The nanobody studied here covers a helix and a neighbouring strand on the ribosomal processing cysteine protease Prp from Peptoniphilus, a surface that mixes aromatic rings, glutamines and acidic side chains.

Target sequence: MISIEIYKKDNLFFGFKSQGHADYSNGEYDIVCAGVSTLTQTLYFYLQDKGITDVEESQKQGYLYYKVKKNIEKPEVQAAFEFMLTGLELLKNNYSKYIKLKIMEVQND

Starting nanobody: QVQLQESGGGLVQAGGSLRLSCAASGSISSFNRVGWYRQAPGKQRELVAVISSRKTVYADSVKGRFTISRDNAKNTVYLQMDSLRPEDTAVYYCNAVLFPYGVEWYWGQGTQVTVSS

Predicted complex (target, then binder):
């Protein structure tokens, strides 16, 4: 199962965490893992290409953490998160046994 | 299998320059992205520079001082670091991104850069 948490504060998306493995195809060409990886990593690379570089990030096998530290209110940042979330919901609708998706309201100081 | 090996790190005085190299083993002619990240003691790893087919992106802290380039014929990525500051002290990691079964990240072992005041 892949667990995906999308972080939101004051009605603005600012980060996510993705961890685990879908185990859809017993560790070979797992189409669920490929789909999730494409959506989450495209968010990261898209925002990087837009010059959003002041971020927290951690990557390792079966784990991706990403948080935008500044300028989260920019339209391209919010649109990118909404685009990724739309794609993740499409995947979850067809692979609900393998994907857990939650939006988390975070209270930062 | 992609293996990355950094070189060119060392000790330099503030205002000096260094050139880092990252040699890749195997076939790298189609890297989606290649770049440099750094990690100072007690800090998170952060982007320094990345080059793709469409863009070159720099962290704000290094713009105008650092230049990333690549030589596909030599399977090598370079980071020219000029006007170095003590704040640039970190382990510098080469990074490459491929898409074999999803997005895959490959890292070198790192090279130490130390900038003395």
């Amino acid at each position: 199962m892949i667990s995906i948490e999308i972080y939101k504060k004051d009605n603005l998306f600012f980060g996510f965490k993705s961890q685990g493995h879908a185990d859809y195809s017993n560790g070979e060409y797992d189409i669920v893992c490929a789909g999730v990886s494409t959506l989450t990593q495209t968010l990261y690379f898209y925002l990087q290409d837009k010059g959003i570089t002041d971020v927290e990030e951690s990557q390792k096998q079966g784990y991706l953490y990403y948080k935008v530290k500044k300028n989260i209110e920019k339209p391209e940042v919010q649109a990118a998160f909404e685009f990724m979330l739309t794609g993740l919901e499409l995947l979850k609708n067809n692979y609900s046994k393998y994907i857990k998706l939650k939006i988390m309201e975070v209270q930062n100081d | 299998q992609v293996q990355l090996q950094e070189s060119g790190g060392g000790l330099v005085q503030a205002g000096g320059s260094l050139r880092l190299s990252c040699a890749a083993s195997g076939s790298i002619s189609s890297f989606n992205r290649v770049g440099w990240y750094r990690q100072a003691p007690g800090k998170q790893r952060e982007l320094v520079a990345v080059i793709s087919s469409r863009k070159t992106v720099y962290a704000d802290s290094v713009k105008g001082r650092f230049t990333i380039s690549r030589d596909n014929a030599k399977n090598t990525v370079y980071l020219q670091m000029d006007s170095l500051r003590p704040e640039d002290t970190a382990v510098y990691y080469c990074n490459a991104v491929l898409f074999p079964y999803g997005v895959e990240w490959y890292w070198g072992q790192g090279t130490q850069v130390t900038v003395s005041s």

All structures and binding outcomes here are computed predictions, not measurements. Residues are numbered sequentially along each chain, not by an antibody scheme, and belong to the binder unless marked as the target's.

## Positions 33, 57, 99 and 101

What happens on mutating arginine 33 to methionine, valine 57 to isoleucine, phenylalanine 99 to glutamate and tyrosine 101 to histidine?

Predicted affinity is far lower, and the starting design remains the running best. Its Arg33, in CDR1, lies against target Phe45, hydrogen-bonds to target Gln48 and forms a salt bridge with target Asp49. Methionine cannot replace those polar links, a plausible cause, but the mutant has no reliable placement to inspect.

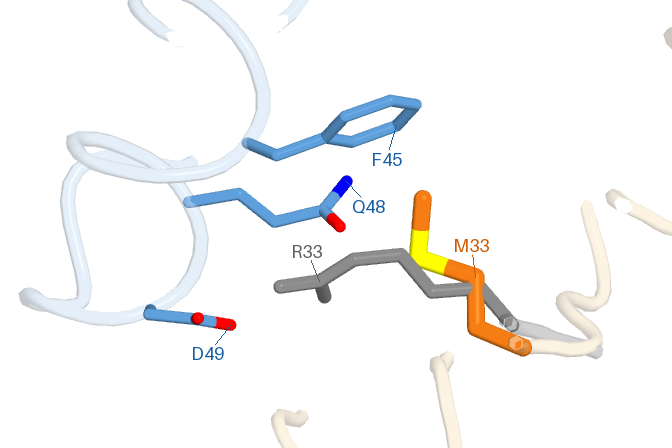
Arginine 33 (old, gray) to methionine (new, orange), overlaid on the earlier pose beside target Phe45, Gln48 and Asp49 (blue). Here and below, any dashes link polar atoms that lie close in one sampled model; only those that persist from model to model count as bonds in the text.

## Positions 58 and 97

What about tyrosine 58 to isoleucine with valine 97 to asparagine?

Predicted affinity is essentially unchanged, so neither is kept. Asn97 in CDR3 still meets target Phe45 and adds a hydrogen bond to target Gln41. Losses may offset this: position 58 stops brushing target Thr53, and framework Tyr37 trades its bond to target Gln48 for others on the strand.

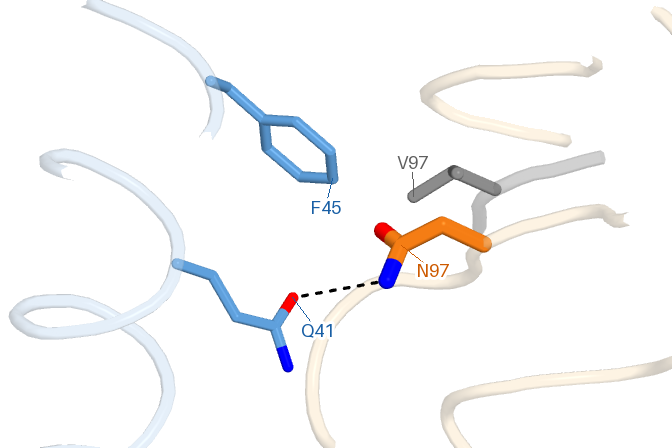
Valine 97 to asparagine, with target Gln41 and Phe45.

## Positions 103 and 105

How does CDR3 take valine 103 to threonine and tryptophan 105 to threonine?

This mutant is expected to be a weaker binder. Trp105 spanned target Gln41, Tyr44, Phe45 and Gln59, while Val103 touched target Gln41 and Phe45. Neither threonine holds a contact and the binder shifts, suggesting that small polar groups cannot cover this patch.

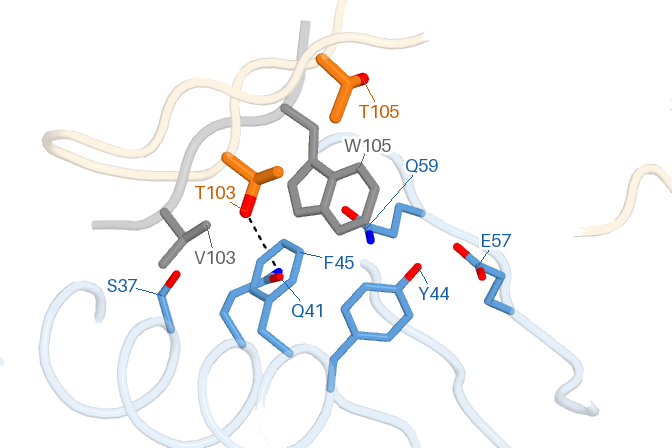
Valine 103 and tryptophan 105 to threonine, with target Gln41, Tyr44 and Phe45.

## Positions 54, 57 and 101

What follows from arginine 54 to glutamate, valine 57 to methionine and tyrosine 101 to asparagine?

They are expected to reduce affinity sharply, and no dependable complex emerges. Previously, Arg54 paired with target Asp49, Val57 met target Gln48, and Tyr101 bonded to target Tyr29. Glutamate may repel the aspartate, though its effect is not isolated.

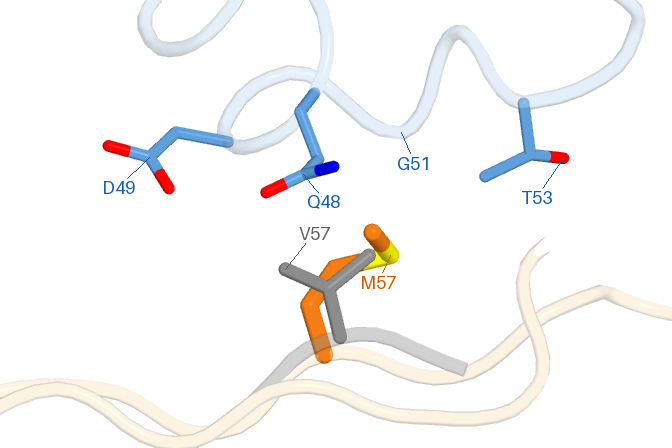
Valine 57 to methionine, with target Gln48 and Asp49.

## Positions 55 and 99

What do lysine 55 to glycine and phenylalanine 99 to tyrosine do?

They are expected to enhance affinity, and both enter the running best. The ring at 99 moves from target Thr38 to target Phe45, where aromatic packing may help. Position 55 loses only a glancing touch on target Asp49, and Tyr101 gives up its hydrogen bond to target Tyr29.

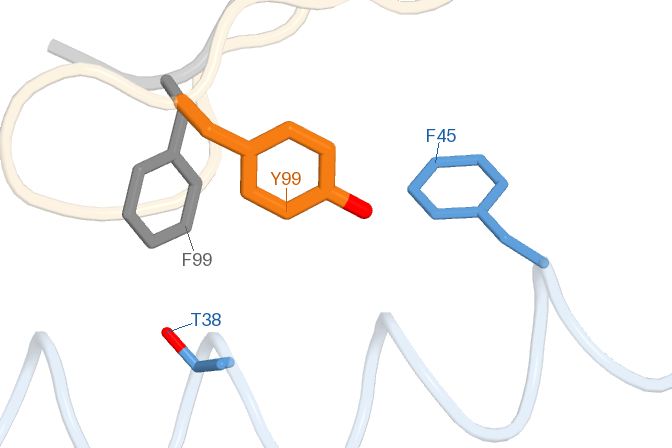
Phenylalanine 99 to tyrosine, with target Thr38 and Phe45.

## Positions 50, 52 and 99

How do valine 50 to alanine, serine 52 to lysine and tyrosine 99 to tryptophan fare?

Predicted affinity is lower. Although Lys52 reaches target Asp49, the shorter Ala50 nearly loses target Gln48. Trp99 turns to hydrogen-bond with target Thr38, and both it and Val103 leave target Phe45. Uncovering that ring may outweigh the new contacts.

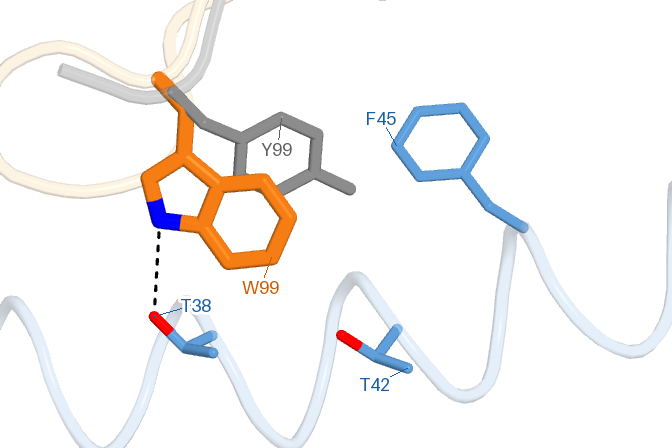
Tyrosine 99 to tryptophan, with target Thr38, Thr42 and Phe45.

## Positions 31, 56 and 104

What comes of phenylalanine 31 to methionine, threonine 56 to isoleucine and glutamate 104 to asparagine?

The mutant is expected to be a stronger binder and becomes the running best. None of these positions touches the target consistently before or after, so contacts do not explain the gain.

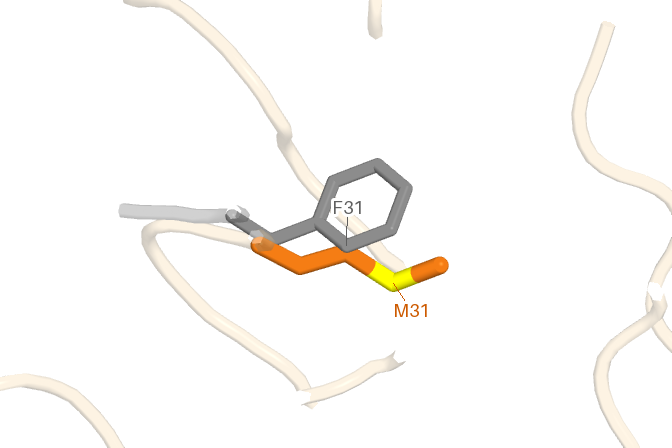
Phenylalanine 31 to methionine, with no target residue nearby.

## Positions 31, 56, 103 and 105

What if two reversions, methionine 31 to phenylalanine and isoleucine 56 to threonine, join valine 103 to isoleucine and tryptophan 105 to arginine?

Predicted affinity falls. Yet Ile103 engages the target where Val103 had by now lost steady contact, and Arg105 keeps most of tryptophan's partners while forming a salt bridge with target Glu57. The cost could lie in the reversions, the missing indole ring, or Arg54 leaving target Asp49.

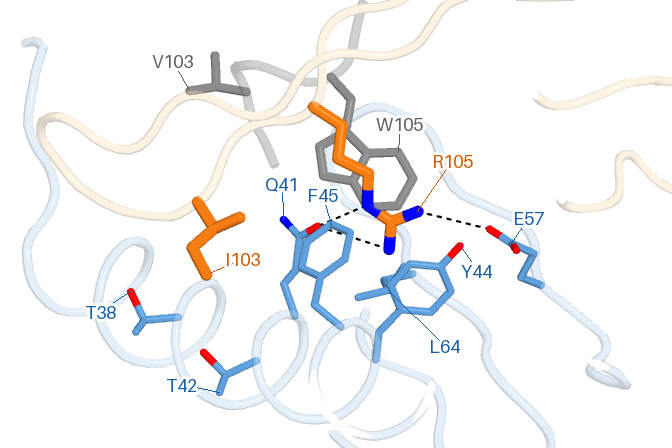
Tryptophan 105 to arginine and valine 103 to isoleucine, with target Gln41, Tyr44, Phe45 and Glu57.

## Positions 52 and 54

How does CDR2 respond to serine 52 to aspartate and arginine 54 to lysine?

The pair is expected to reduce affinity. Lys54 makes a salt bridge with target Asp49, which Arg54 was simply resting against, but Asp52 puts a negative charge beside that same acid. Repulsion may explain why Val50 and Val57 also lose their packing.

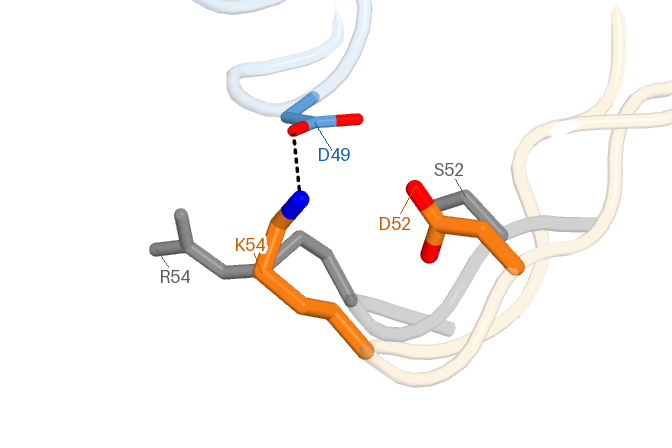
Serine 52 to aspartate and arginine 54 to lysine, with target Asp49.

## Positions 34, 98, 100 and 101

What results from valine 34 to leucine, leucine 98 to serine, proline 100 to alanine and tyrosine 101 to glycine?

Predicted affinity is higher, and all four carry forward. None contacts the target steadily before or after, so they may act through loop shape. Ser52 gains a hydrogen bond to target Asp49 and Tyr99 settles back onto target Phe45, although Trp105 and Trp107 each give up an interaction.

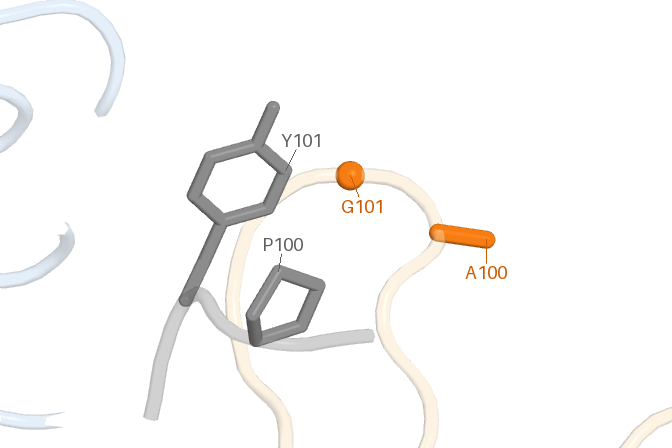
Proline 100 to alanine and tyrosine 101 to glycine, with the old binder overlaid on the new pose and no target residue nearby.

## Positions 57, 59, 99 and 103

What about valine 57 to tyrosine, alanine 59 to tyrosine, tyrosine 99 to methionine and valine 103 to lysine?

This mutant is expected to be a much weaker binder. The new tyrosines add little contact, while positions 99 and 103 both leave target Phe45, a nonpolar partner probably ill suited to lysine's charge. The binder shifts, losing hydrogen bonds to target Gln48 and Asp49.

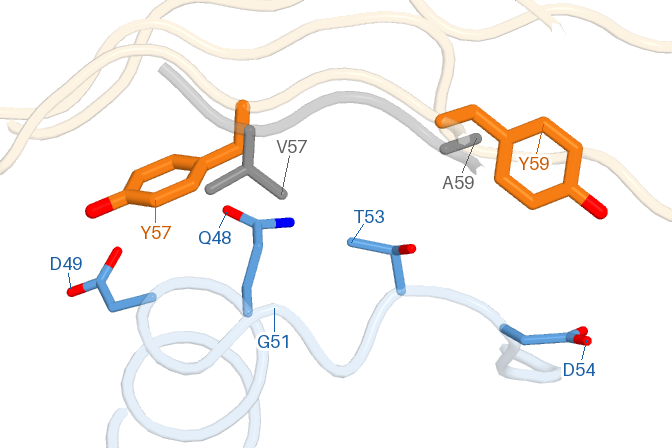
Valine 57 and alanine 59 to tyrosine, with target Asp49, Thr53 and Asp54.

## Positions 34 and 99

What is the effect of returning leucine 34 to valine and tyrosine 99 to phenylalanine?

Predicted affinity drops. Phe99 still rests on target Phe45, but Ser52 loses its hydrogen bond to target Asp49. Leu34, though outside the interface, may support that bond, or the tyrosine hydroxyl may matter.

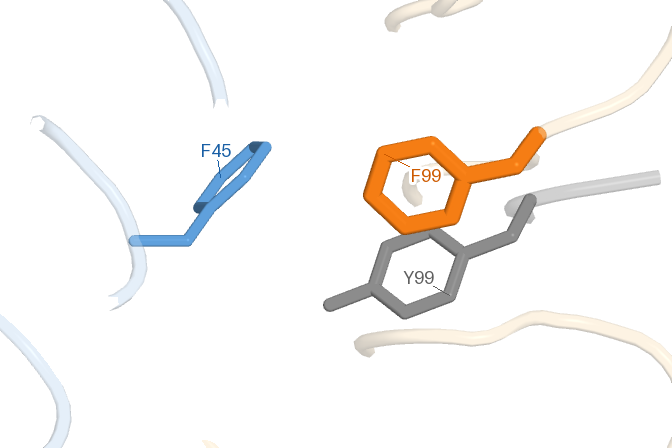
Tyrosine 99 to phenylalanine, with target Phe45.

## Positions 52, 57, 58 and 97

How does serine 52 to glycine fare alongside valine 57, tyrosine 58 and valine 97 each to isoleucine?

Together they are expected to reduce affinity. Ile57 and Ile97 preserve packing against target Asp49 and Phe45 respectively. Glycine, however, lacks the hydroxyl that bonded to the aspartate, and Arg54 loses contact there too. A new bond from Ser53 apparently fails to compensate.

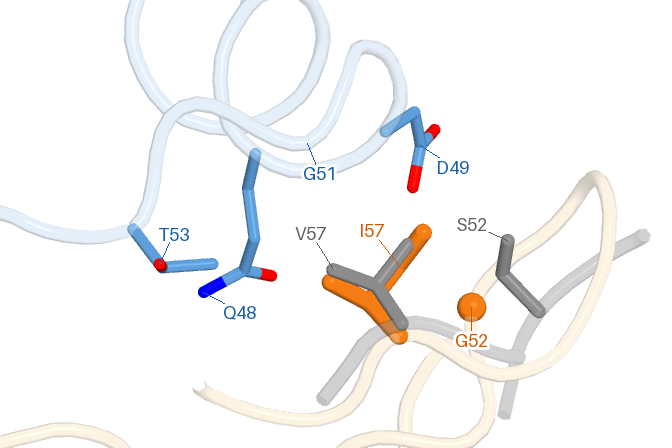
Serine 52 to glycine and valine 57 to isoleucine, with target Gln48 and Asp49.

## Positions 33, 50, 57 and 103

What happens with arginine 33 to lysine, valine 50 to isoleucine, valine 57 to alanine and valine 103 to tryptophan?

Predicted affinity is much lower, and the binder cannot be placed reliably. Lysine keeps the charge but lacks arginine's branched head, which linked target Gln48 and Asp49. Resizing three valines that fitted against the helix could equally be responsible.

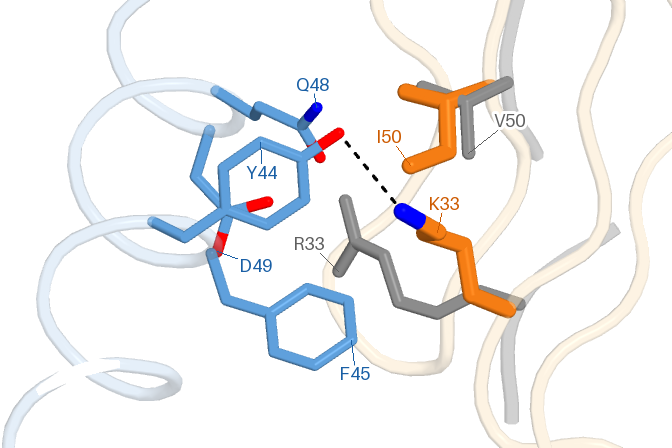
Arginine 33 to lysine and valine 50 to isoleucine, with target Phe45, Gln48 and Asp49.

## Positions 33, 58 and 99

Where do arginine 33 to methionine, tyrosine 58 to histidine and tyrosine 99 to methionine lead?

A far weaker binder is expected, and its position on the target is uncertain. Arg33 and Tyr99 both lay against target Phe45, so losing their packing along with the salt bridge to target Asp49 is a likely cause.

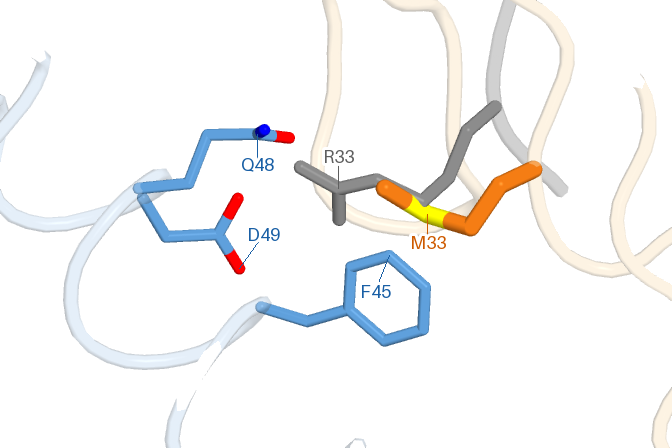
Arginine 33 to methionine, with target Phe45, Gln48 and Asp49.

## Positions 52, 59 and 97

What do serine 52 to glycine, alanine 59 to valine and valine 97 to leucine bring?

They are expected to reduce affinity greatly. Val59 still grazes target Thr53 and Leu97 still meets target Phe45, but target Asp49 again loses both the Ser52 bond and Arg54. The contacts do not show why this drop exceeds that of the earlier Gly52 mutant.

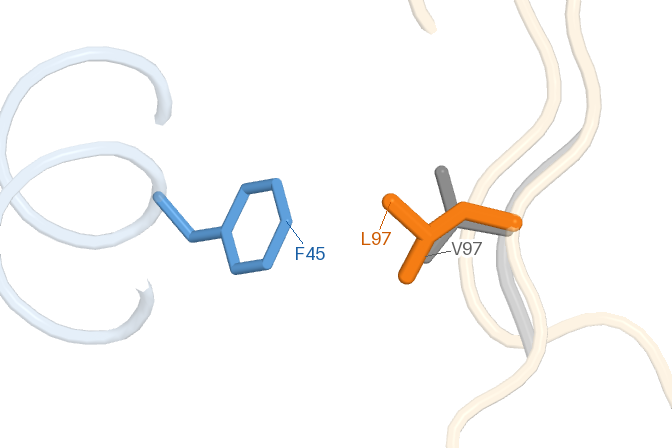
Valine 97 to leucine, with target Phe45.

## The overall best design

The best design, with far higher predicted affinity than the start, combines Gly55 and Tyr99; Met31, Ile56 and Asn104; and Leu34, Ser98, Ala100 and Gly101.

Its sequence: QVQLQESGGGLVQAGGSLRLSCAASGSISSMNRLGWYRQAPGKQRELVAVISSRGIVYADSVKGRFTISRDNAKNTVYLQMDSLRPEDTAVYYCNAVSYAGGVNWYWGQGTQVTVSS

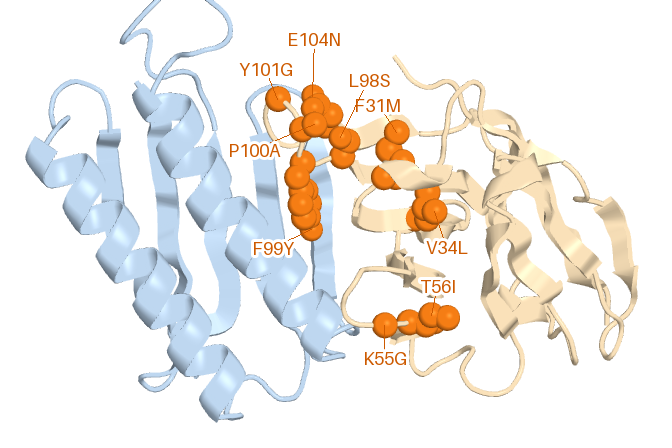
The final complex, with the target pale blue, the binder pale orange and mutated side chains as orange spheres.

The predictions favor a binder that surrounds target Phe45, Gln48 and Asp49. Arg33 reaches all three, and every mutant replacing it, always among other mutations, has far lower predicted affinity. Target Phe45 suits aromatic and compact nonpolar neighbours, here Val97, Tyr99, Val103 and Trp105, whose broad ring also hydrogen-bonds to target Gln41. Target Gln48 takes a hydrogen bond from Tyr37 and nonpolar packing from Leu47 and Val50. Beside target Asp49, the favored arrangement is a small hydroxyl side chain at 52, a basic one at 54 and valine at 57.

The predictions argue against acids near target Asp49, glycine at 52, and small polar or charged replacements at 103 and 105, though none was tested alone. They also favor exploring loop positions outside the interface, where most of the retained mutations lie.